The target was the phosphocarrier protein HPr.

Target sequence: MKIRLNDSTDATEIVSIANRFKNCDIDAQFGRYVIDLKSILGVLSFGLPKDIDINIMGPEIDIEIFNKAIKKWRV

Starting nanobody, numbered sequentially along the chain: EVQLVESGGGLVQPGGSLRLSCAASGFTSDIIVYGWFRQAPGQEREFVALIRVREGKTDYSDSAKGRFTISRDNAKNTVYLQMNSLKPEDTGVYFCVAVLGKPKGELIRLGEYWGQGTQVTVSS

Predicted structure:
């Protein structure tokens, strides 16, 4: 899934959401760089605004809930 | 391995100033970003400031803007947080954090390393 984060407010919110999914591995990728989406400093290190690719691995029900929760940033 | 050691914390009156330091050692050539976070008792860790090693570009939380300045001494692998106009709500443990890139195939995986923290107390 590709999303756009515009500023540190977006980063804080999506990182908070990601941290609710303890049974999921959630990666954010920009170019060659991959970070854990649960890491606020990692997300901010991309330099916002930025379009990033989100990859979530975990229980299918959690993936569905997570994707719905972040839909507002989808591009 | 990267090690981060904070110093400069202490007790200060409201309106006062403190300068925090963070000495980095180990594989410091791979550090992309330094940051400062803080944590008040019973609260989650809160972003304060970051500095990008390559560009020197900085970013701040809303609570830090205009009062705090992050800076770096490239020659000494040391990061600073100058804190001015301190308020009681700035009280907490301040952590230095570094983001490092490690090659993983054709990708670079970013990881973060945390210092042990230094206490800042702003008390009237």

Nothing here was measured: the structures and all effects on binding came from a model.

The first mutant changed arginine 52 to phenylalanine in the nanobody's CDR2, and predicted affinity stayed about level. Arg52 had hydrogen-bonded to the backbone of target Leu44 and Ser45, whereas the ring lay against target Ser45 and Gly47. Packing apparently made up for the lost polar bonds, and the starting sequence remained the working design, to be replaced only by a mutant that outranked it.

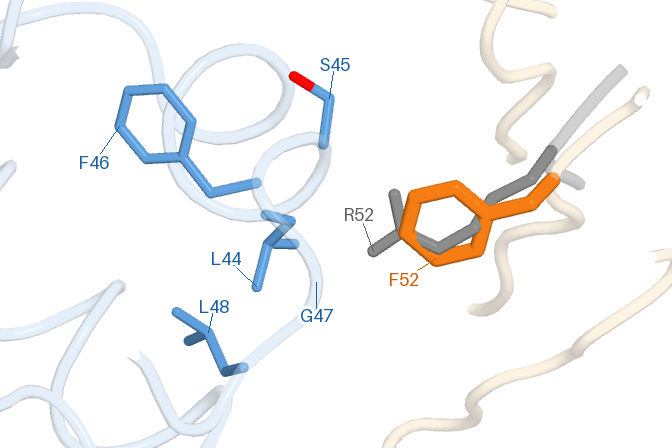
Arginine 52 to phenylalanine beside target Leu44 to Leu48, with the old side chain gray, the new one orange and the target's residues blue. Dashes in these pictures mark polar contacts in a single prediction; the text goes by what most predictions agree on, which may be fewer bonds.

Changing lysine 57 to arginine, also in CDR2, made little difference to predicted affinity. The lysine had no consistent partner, while the arginine reached the backbone of target Leu48. That hydrogen bond brought no evident advantage alone, and the substitution was not kept.

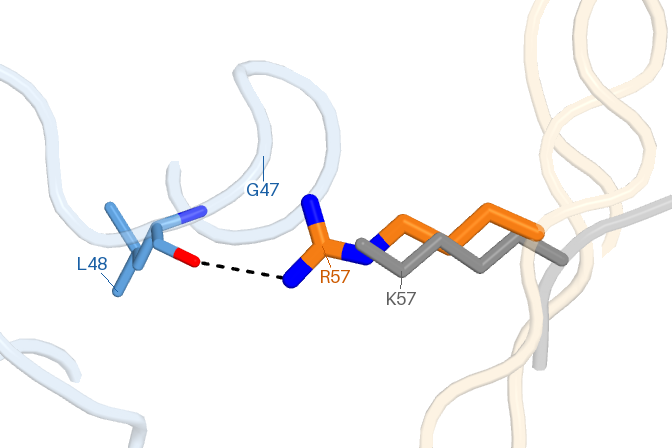
Lysine 57 to arginine, with target Gly47 and Leu48.

The next mutant combined leucine 50 to tyrosine in CDR2 with leucine 107 to valine, leucine 110 to methionine and glutamate 112 to lysine in CDR3. By the model, it was less likely to bind. The leucines had covered a largely hydrophobic surface, including target Leu41, Leu44, Val34 and Ile35, and Glu112 had hydrogen-bonded to target Ser39. The mutant could not be placed reliably, and no single substitution could be blamed.

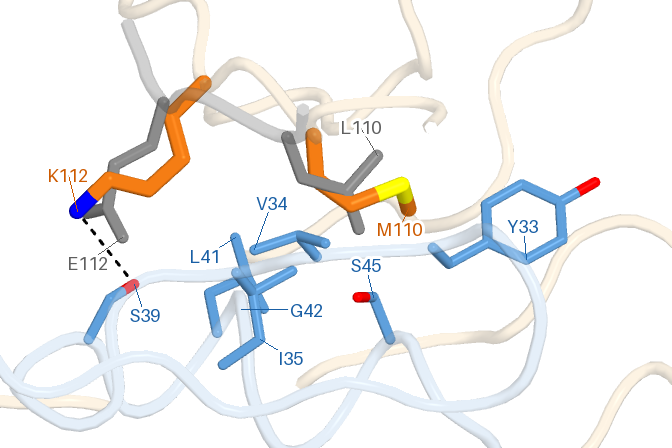
Leucine 110 to methionine and glutamate 112 to lysine, near target Tyr33, Ile35 and Ser39.

With glycine 101 to threonine in CDR3, predicted affinity held steady. The threonine grazed target Tyr33, where glycine had made no lasting contact. Binder Leu110 left Tyr33 and, along with binder Ile32, met target Phe46, seemingly an even trade.

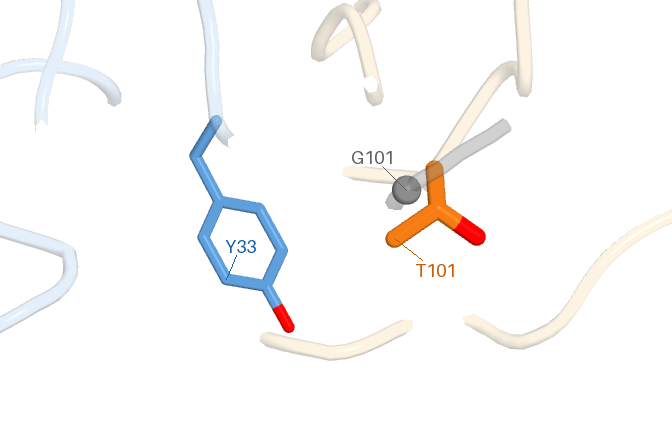
Glycine 101 to threonine, with target Tyr33.

Glutamate 112 to threonine left the nanobody about as likely to bind, by the model. Both residues hydrogen-bonded to target Ser39, suggesting that this CDR3 contact did not require a negative charge.

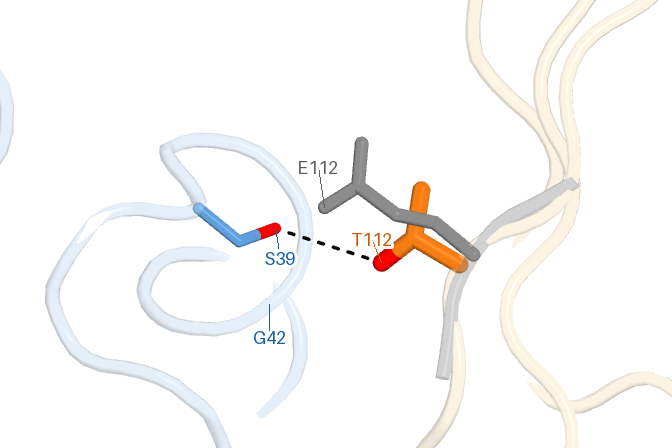
Glutamate 112 to threonine, with target Ser39 and Gly42.

The CDR3 substitution of arginine 109 to lysine decreased predicted affinity. Arg109 had formed a salt bridge with target Asp27, and the mutant had no dependable bound structure. Since lysine kept the charge, the reach or hydrogen-bonding geometry of the guanidinium group probably mattered.

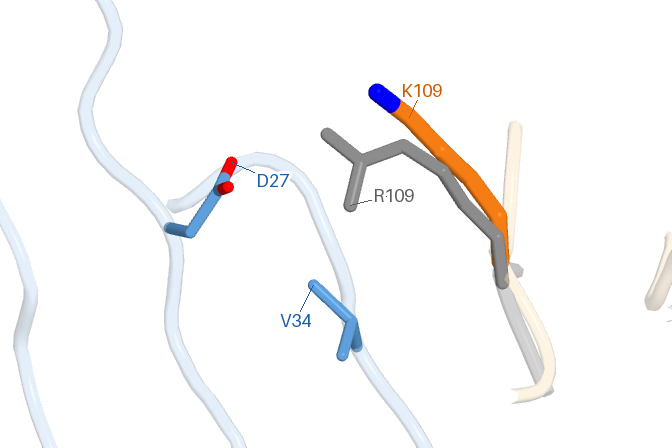
Arginine 109 to lysine, with target Asp27 and Val34.

In CDR1, glycine 35 to leucine made binding less likely in the model. The glycine had only brushed target Leu41. The new arrangement was uncertain, but a branched side chain may have taken up room that Leu41 needed.

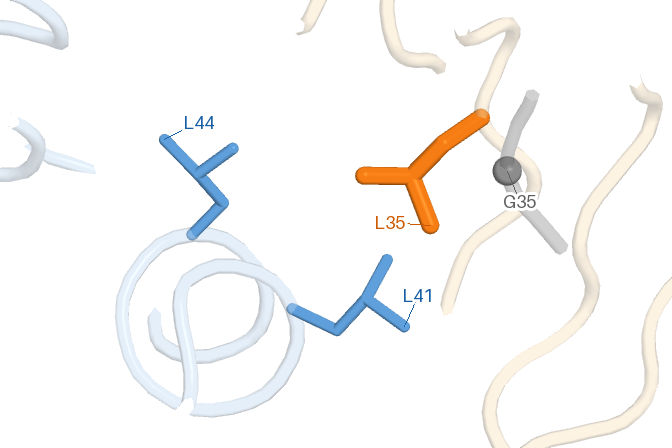
Glycine 35 to leucine, with target Leu41 and Leu44.

Glutamate 106 to tryptophan in CDR3 had no appreciable effect on predicted affinity. Each residue hydrogen-bonded to target Arg32 through its own backbone, which would explain why so different a side chain was tolerated.

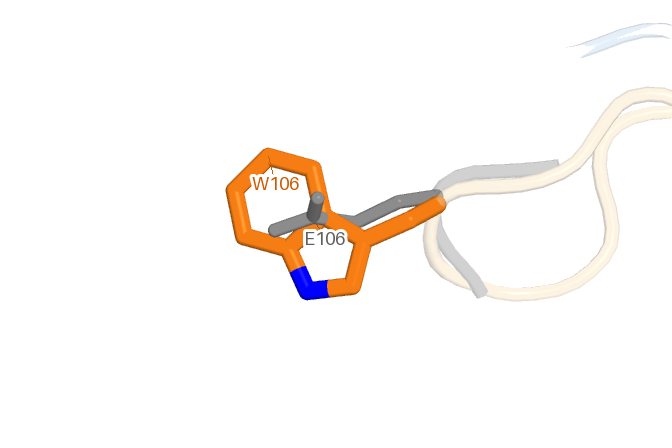
Glutamate 106 to tryptophan, with no target residue near enough to show.

Changing arginine 52 to asparagine left predicted affinity essentially unchanged. The shorter side chain lost the hydrogen bonds to the backbone of target Leu44 and Ser45 and only skimmed Ser45. Those bonds seemed to contribute little in this setting.

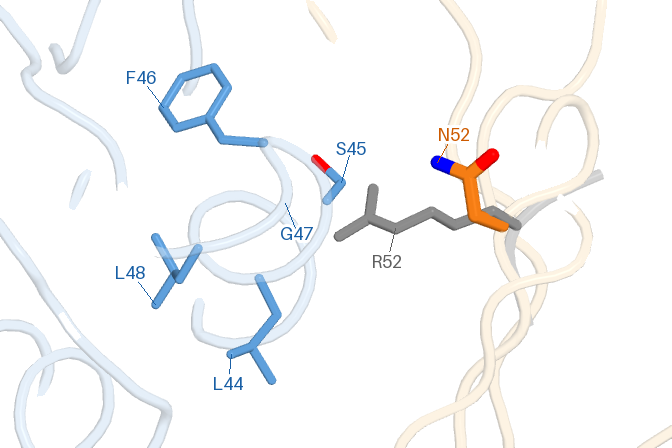
Arginine 52 to asparagine, beside target Leu44 to Leu48.

Arginine 52 to tryptophan was then combined with glutamate 106 to tyrosine, arginine 109 to methionine and glutamate 112 to tyrosine. Predicted affinity decreased sharply, and no trustworthy complex emerged. Methionine could not preserve the salt bridge to target Asp27, though the new rings in CDR2 and CDR3 may also have contributed.

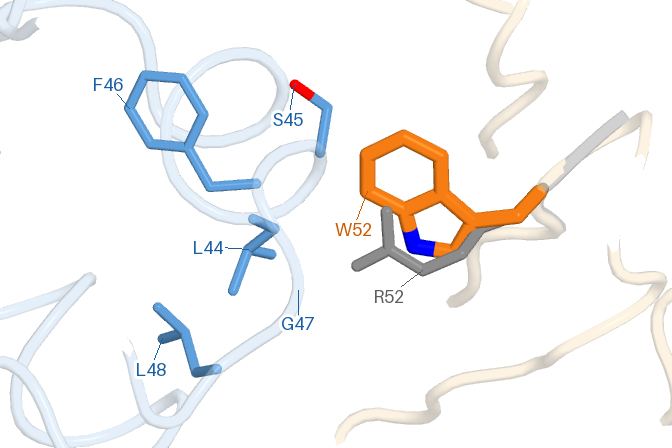
Arginine 52 to tryptophan, overlaid on the earlier design's pose beside target Leu44 to Leu48.

Another mutant carried valine 33 to phenylalanine and glycine 35 to phenylalanine in CDR1, with glutamate 106 to histidine and leucine 107 to threonine in CDR3. The model found it far less likely to bind and left its placement unresolved. Crowding around target Leu41 was one plausible cause, and loss of the leucine's packing against target Arg32 and Val34 was another.

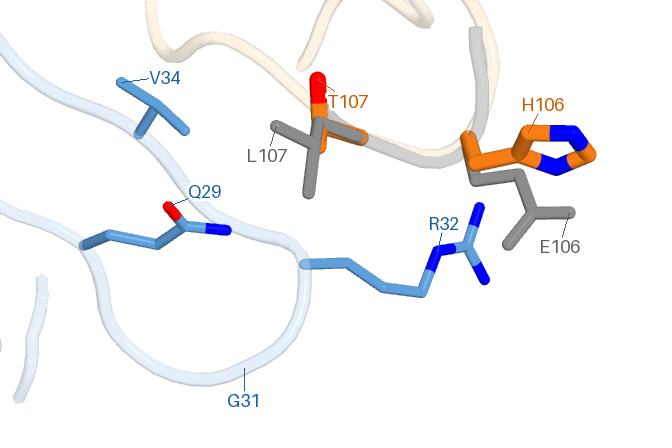
Leucine 107 to threonine and glutamate 106 to histidine, near target Gln29, Arg32 and Val34.

Valine 33 to alanine in CDR1 increased predicted affinity, and this mutant became the working design. The valine had rested against target Leu41 and Ser45, whereas alanine scarcely reached Ser45, and binder Arg52 now met target Gly47. A smaller residue may have let the neighboring loop settle differently, but the contacts offered no firm explanation.

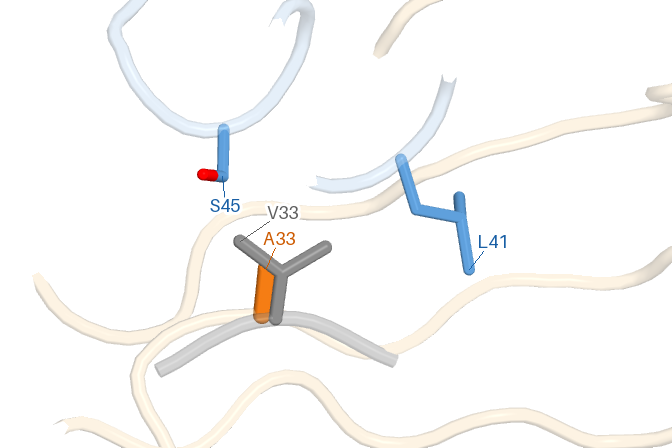
Valine 33 to alanine, with target Leu41 and Ser45.

On that background, isoleucine 108 to aspartate in CDR3 decreased predicted affinity. The main-chain hydrogen bonds with target Arg32 and Val34 survived, as did contact with target Tyr33, but packing against Arg32 disappeared. Binder Leu107 picked up a contact with target Gln29. Despite its positive charge, Arg32 appeared better served by a nonpolar neighbor than by a short acidic one.

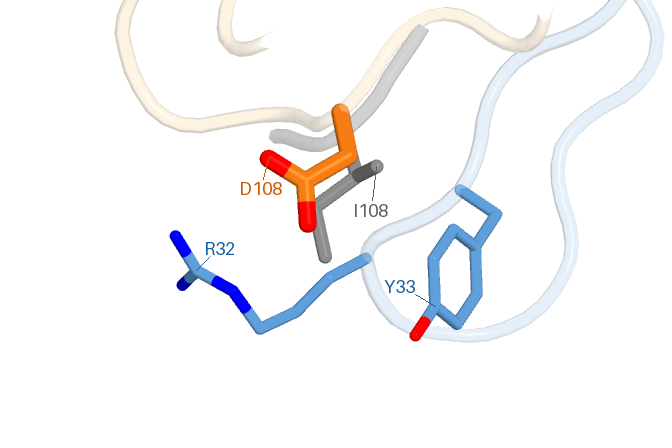
Isoleucine 108 to aspartate, with target Arg32 and Tyr33.

The following mutant returned alanine 33 to valine and added arginine 52 to phenylalanine, lysine 57 to arginine and glycine 101 to threonine. Predicted affinity increased greatly, and all four substitutions entered the working design. Phe52 lay over target Ser45 and Gly47 as Arg52 had, without its hydrogen bond to target Leu44. Where the lysine had been idle, Arg57 leaned on Gly47 and bonded to the backbone of target Leu48. Binder Val33 and Val99 closed against Ser45 and Thr101 lightly touched target Tyr33, while binder Leu110 lost its main-chain bond with target Val34. The substitutions at 52, 57 and 101 had each been neutral in the starting sequence, so they probably cooperated, perhaps through Phe52 and Arg57 holding the same target loop.

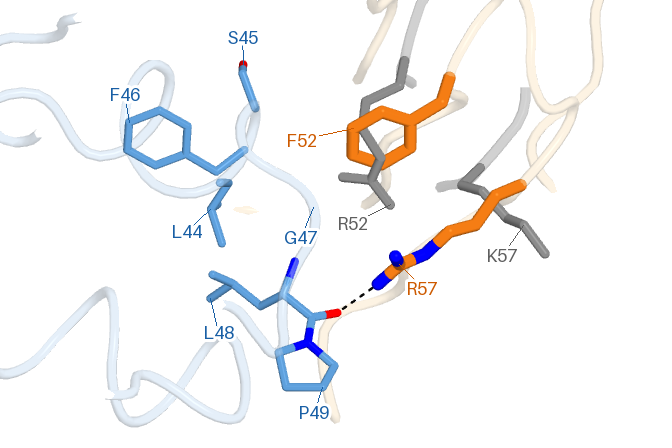
Arginine 52 to phenylalanine and lysine 57 to arginine, along target Leu44 to Pro49.

With isoleucine 108 to glutamine, the nanobody was less likely to bind, by the model. Glutamine retained the backbone pairing and the contact with target Tyr33 but, like aspartate, no longer packed against target Arg32. Nearby, binder Leu110 regained its bond to target Val34, and binder Arg109 lost contact with that valine. Because a neutral polar residue also fell short, the missing hydrophobic surface was a likelier cause than charge alone.

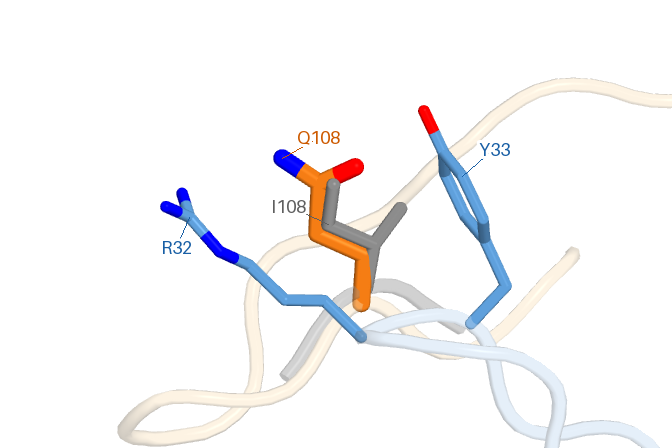
Isoleucine 108 to glutamine, with target Arg32 and Tyr33.

Phenylalanine 52 to alanine and arginine 57 to alanine in CDR2 were joined by glycine 111 to glutamate and glutamate 112 to valine in CDR3. A large decrease in predicted affinity followed. Neither alanine kept hold of the target around Gly47. Val112 lacked the hydrogen bond to target Ser39, Glu111 added only a faint contact with target Ile35, and framework residues Phe47 and Trp114 parted from target Ser8 and Leu41, respectively. The cost could not be divided among the substitutions.

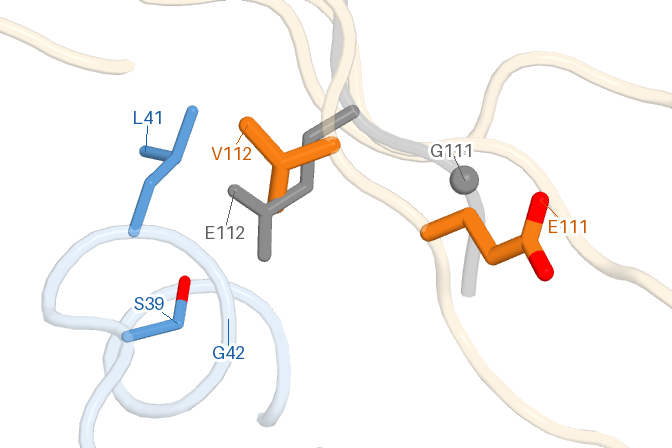
Glutamate 112 to valine and glycine 111 to glutamate, with target Ser39, Leu41 and Gly42.

Phenylalanine 52 to asparagine, made alone, decreased predicted affinity steeply. A hydrogen bond to the backbone of target Ser45 replaced the ring's packing on Ser45 and Gly47. Among other shifts, binder Arg57 switched from the backbone of target Leu48 to that of Ser45, and binder Val99 drew away from Ser45. Asparagine had been harmless in the starting sequence, so the ring's value seemed to depend on its surroundings, possibly because it helped position Arg57.

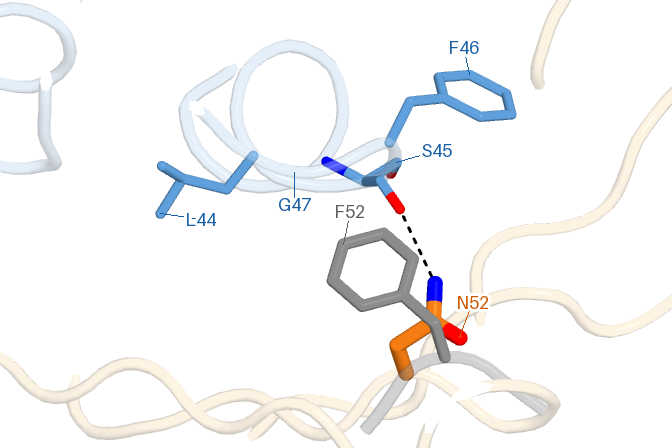
Phenylalanine 52 to asparagine, beside target Leu44 to Gly47.

Leucine 100 to asparagine in CDR3 made the nanobody more likely to bind, by the model, and was taken into the working design. Neither residue had a persistent partner on the target, so the contacts did not account for the gain. An effect on the loop's shape or solvation was possible.

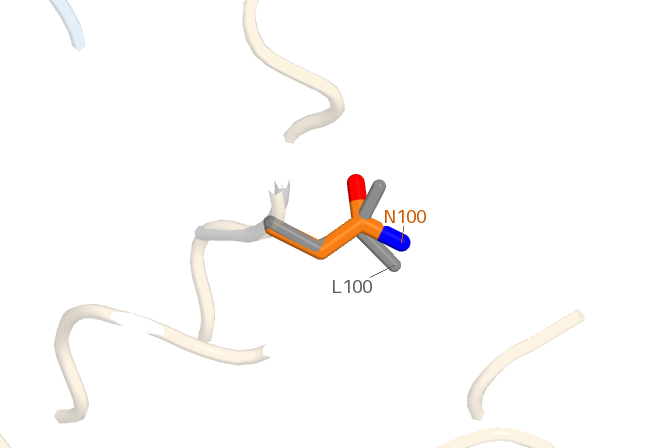
Leucine 100 to asparagine, with no target residue near enough to show.

When CDR2 was changed from leucine 50 to valine, predicted affinity decreased substantially. Leucine had pressed against target Leu44, while the shorter valine merely grazed target Leu41. Binder Phe52 took up contact with Leu44, but binder Arg57, Val99 and Glu112 each lost some packing. The leucine's length probably helped seat the target helix.

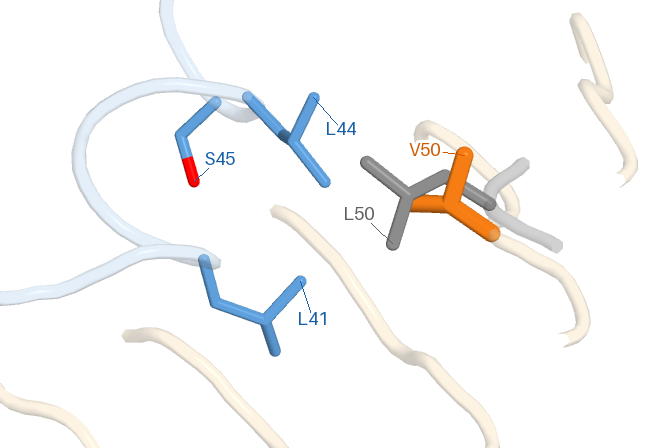
Leucine 50 to valine, with target Leu41, Leu44 and Ser45.

The best design overall differed from the start by arginine 52 to phenylalanine, lysine 57 to arginine, leucine 100 to asparagine and glycine 101 to threonine. Its predicted affinity was far higher than that of the starting nanobody, and its interface was modelled with confidence.

Final sequence: EVQLVESGGGLVQPGGSLRLSCAASGFTSDIIVYGWFRQAPGQEREFVALIFVREGRTDYSDSAKGRFTISRDNAKNTVYLQMNSLKPEDTGVYFCVAVNTKPKGELIRLGEYWGQGTQVTVSS

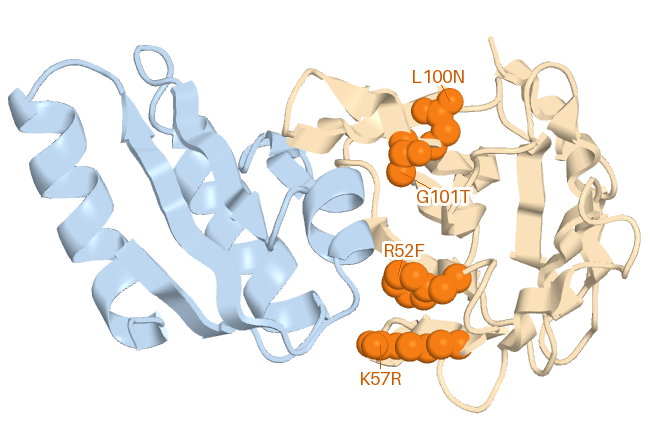
The whole final complex, with the target pale blue, the binder pale orange and the side chains that differ from the start as orange spheres.

The predictions favored a closely fitted hydrophobic surface for the target helix bearing Leu41 and Leu44, supplied by binder Phe37, Phe47, Leu50, Val97, Val99 and Trp114. Small residues suited positions 33 and 35, and a hydrogen-bonding side chain at 112 suited target Ser39. Around target Gly47 and Leu48, the model preferred binder Phe52 and Arg57 together, accompanied by Thr101, and it favored asparagine over leucine at position 100, away from direct contact. Along target Arg32 to Ile35, it favored CDR3 backbone pairing lined by the nonpolar Leu107, Ile108 and Leu110, with Arg109 reaching target Asp27, while the side chain at 106 seemed to matter little. The changes to avoid, by these predictions, were bulk at 35, a shorter side chain at 50, loss of the ring at 52 once Arg57 was present, a polar residue at 108, and replacement of Arg109, even by lysine.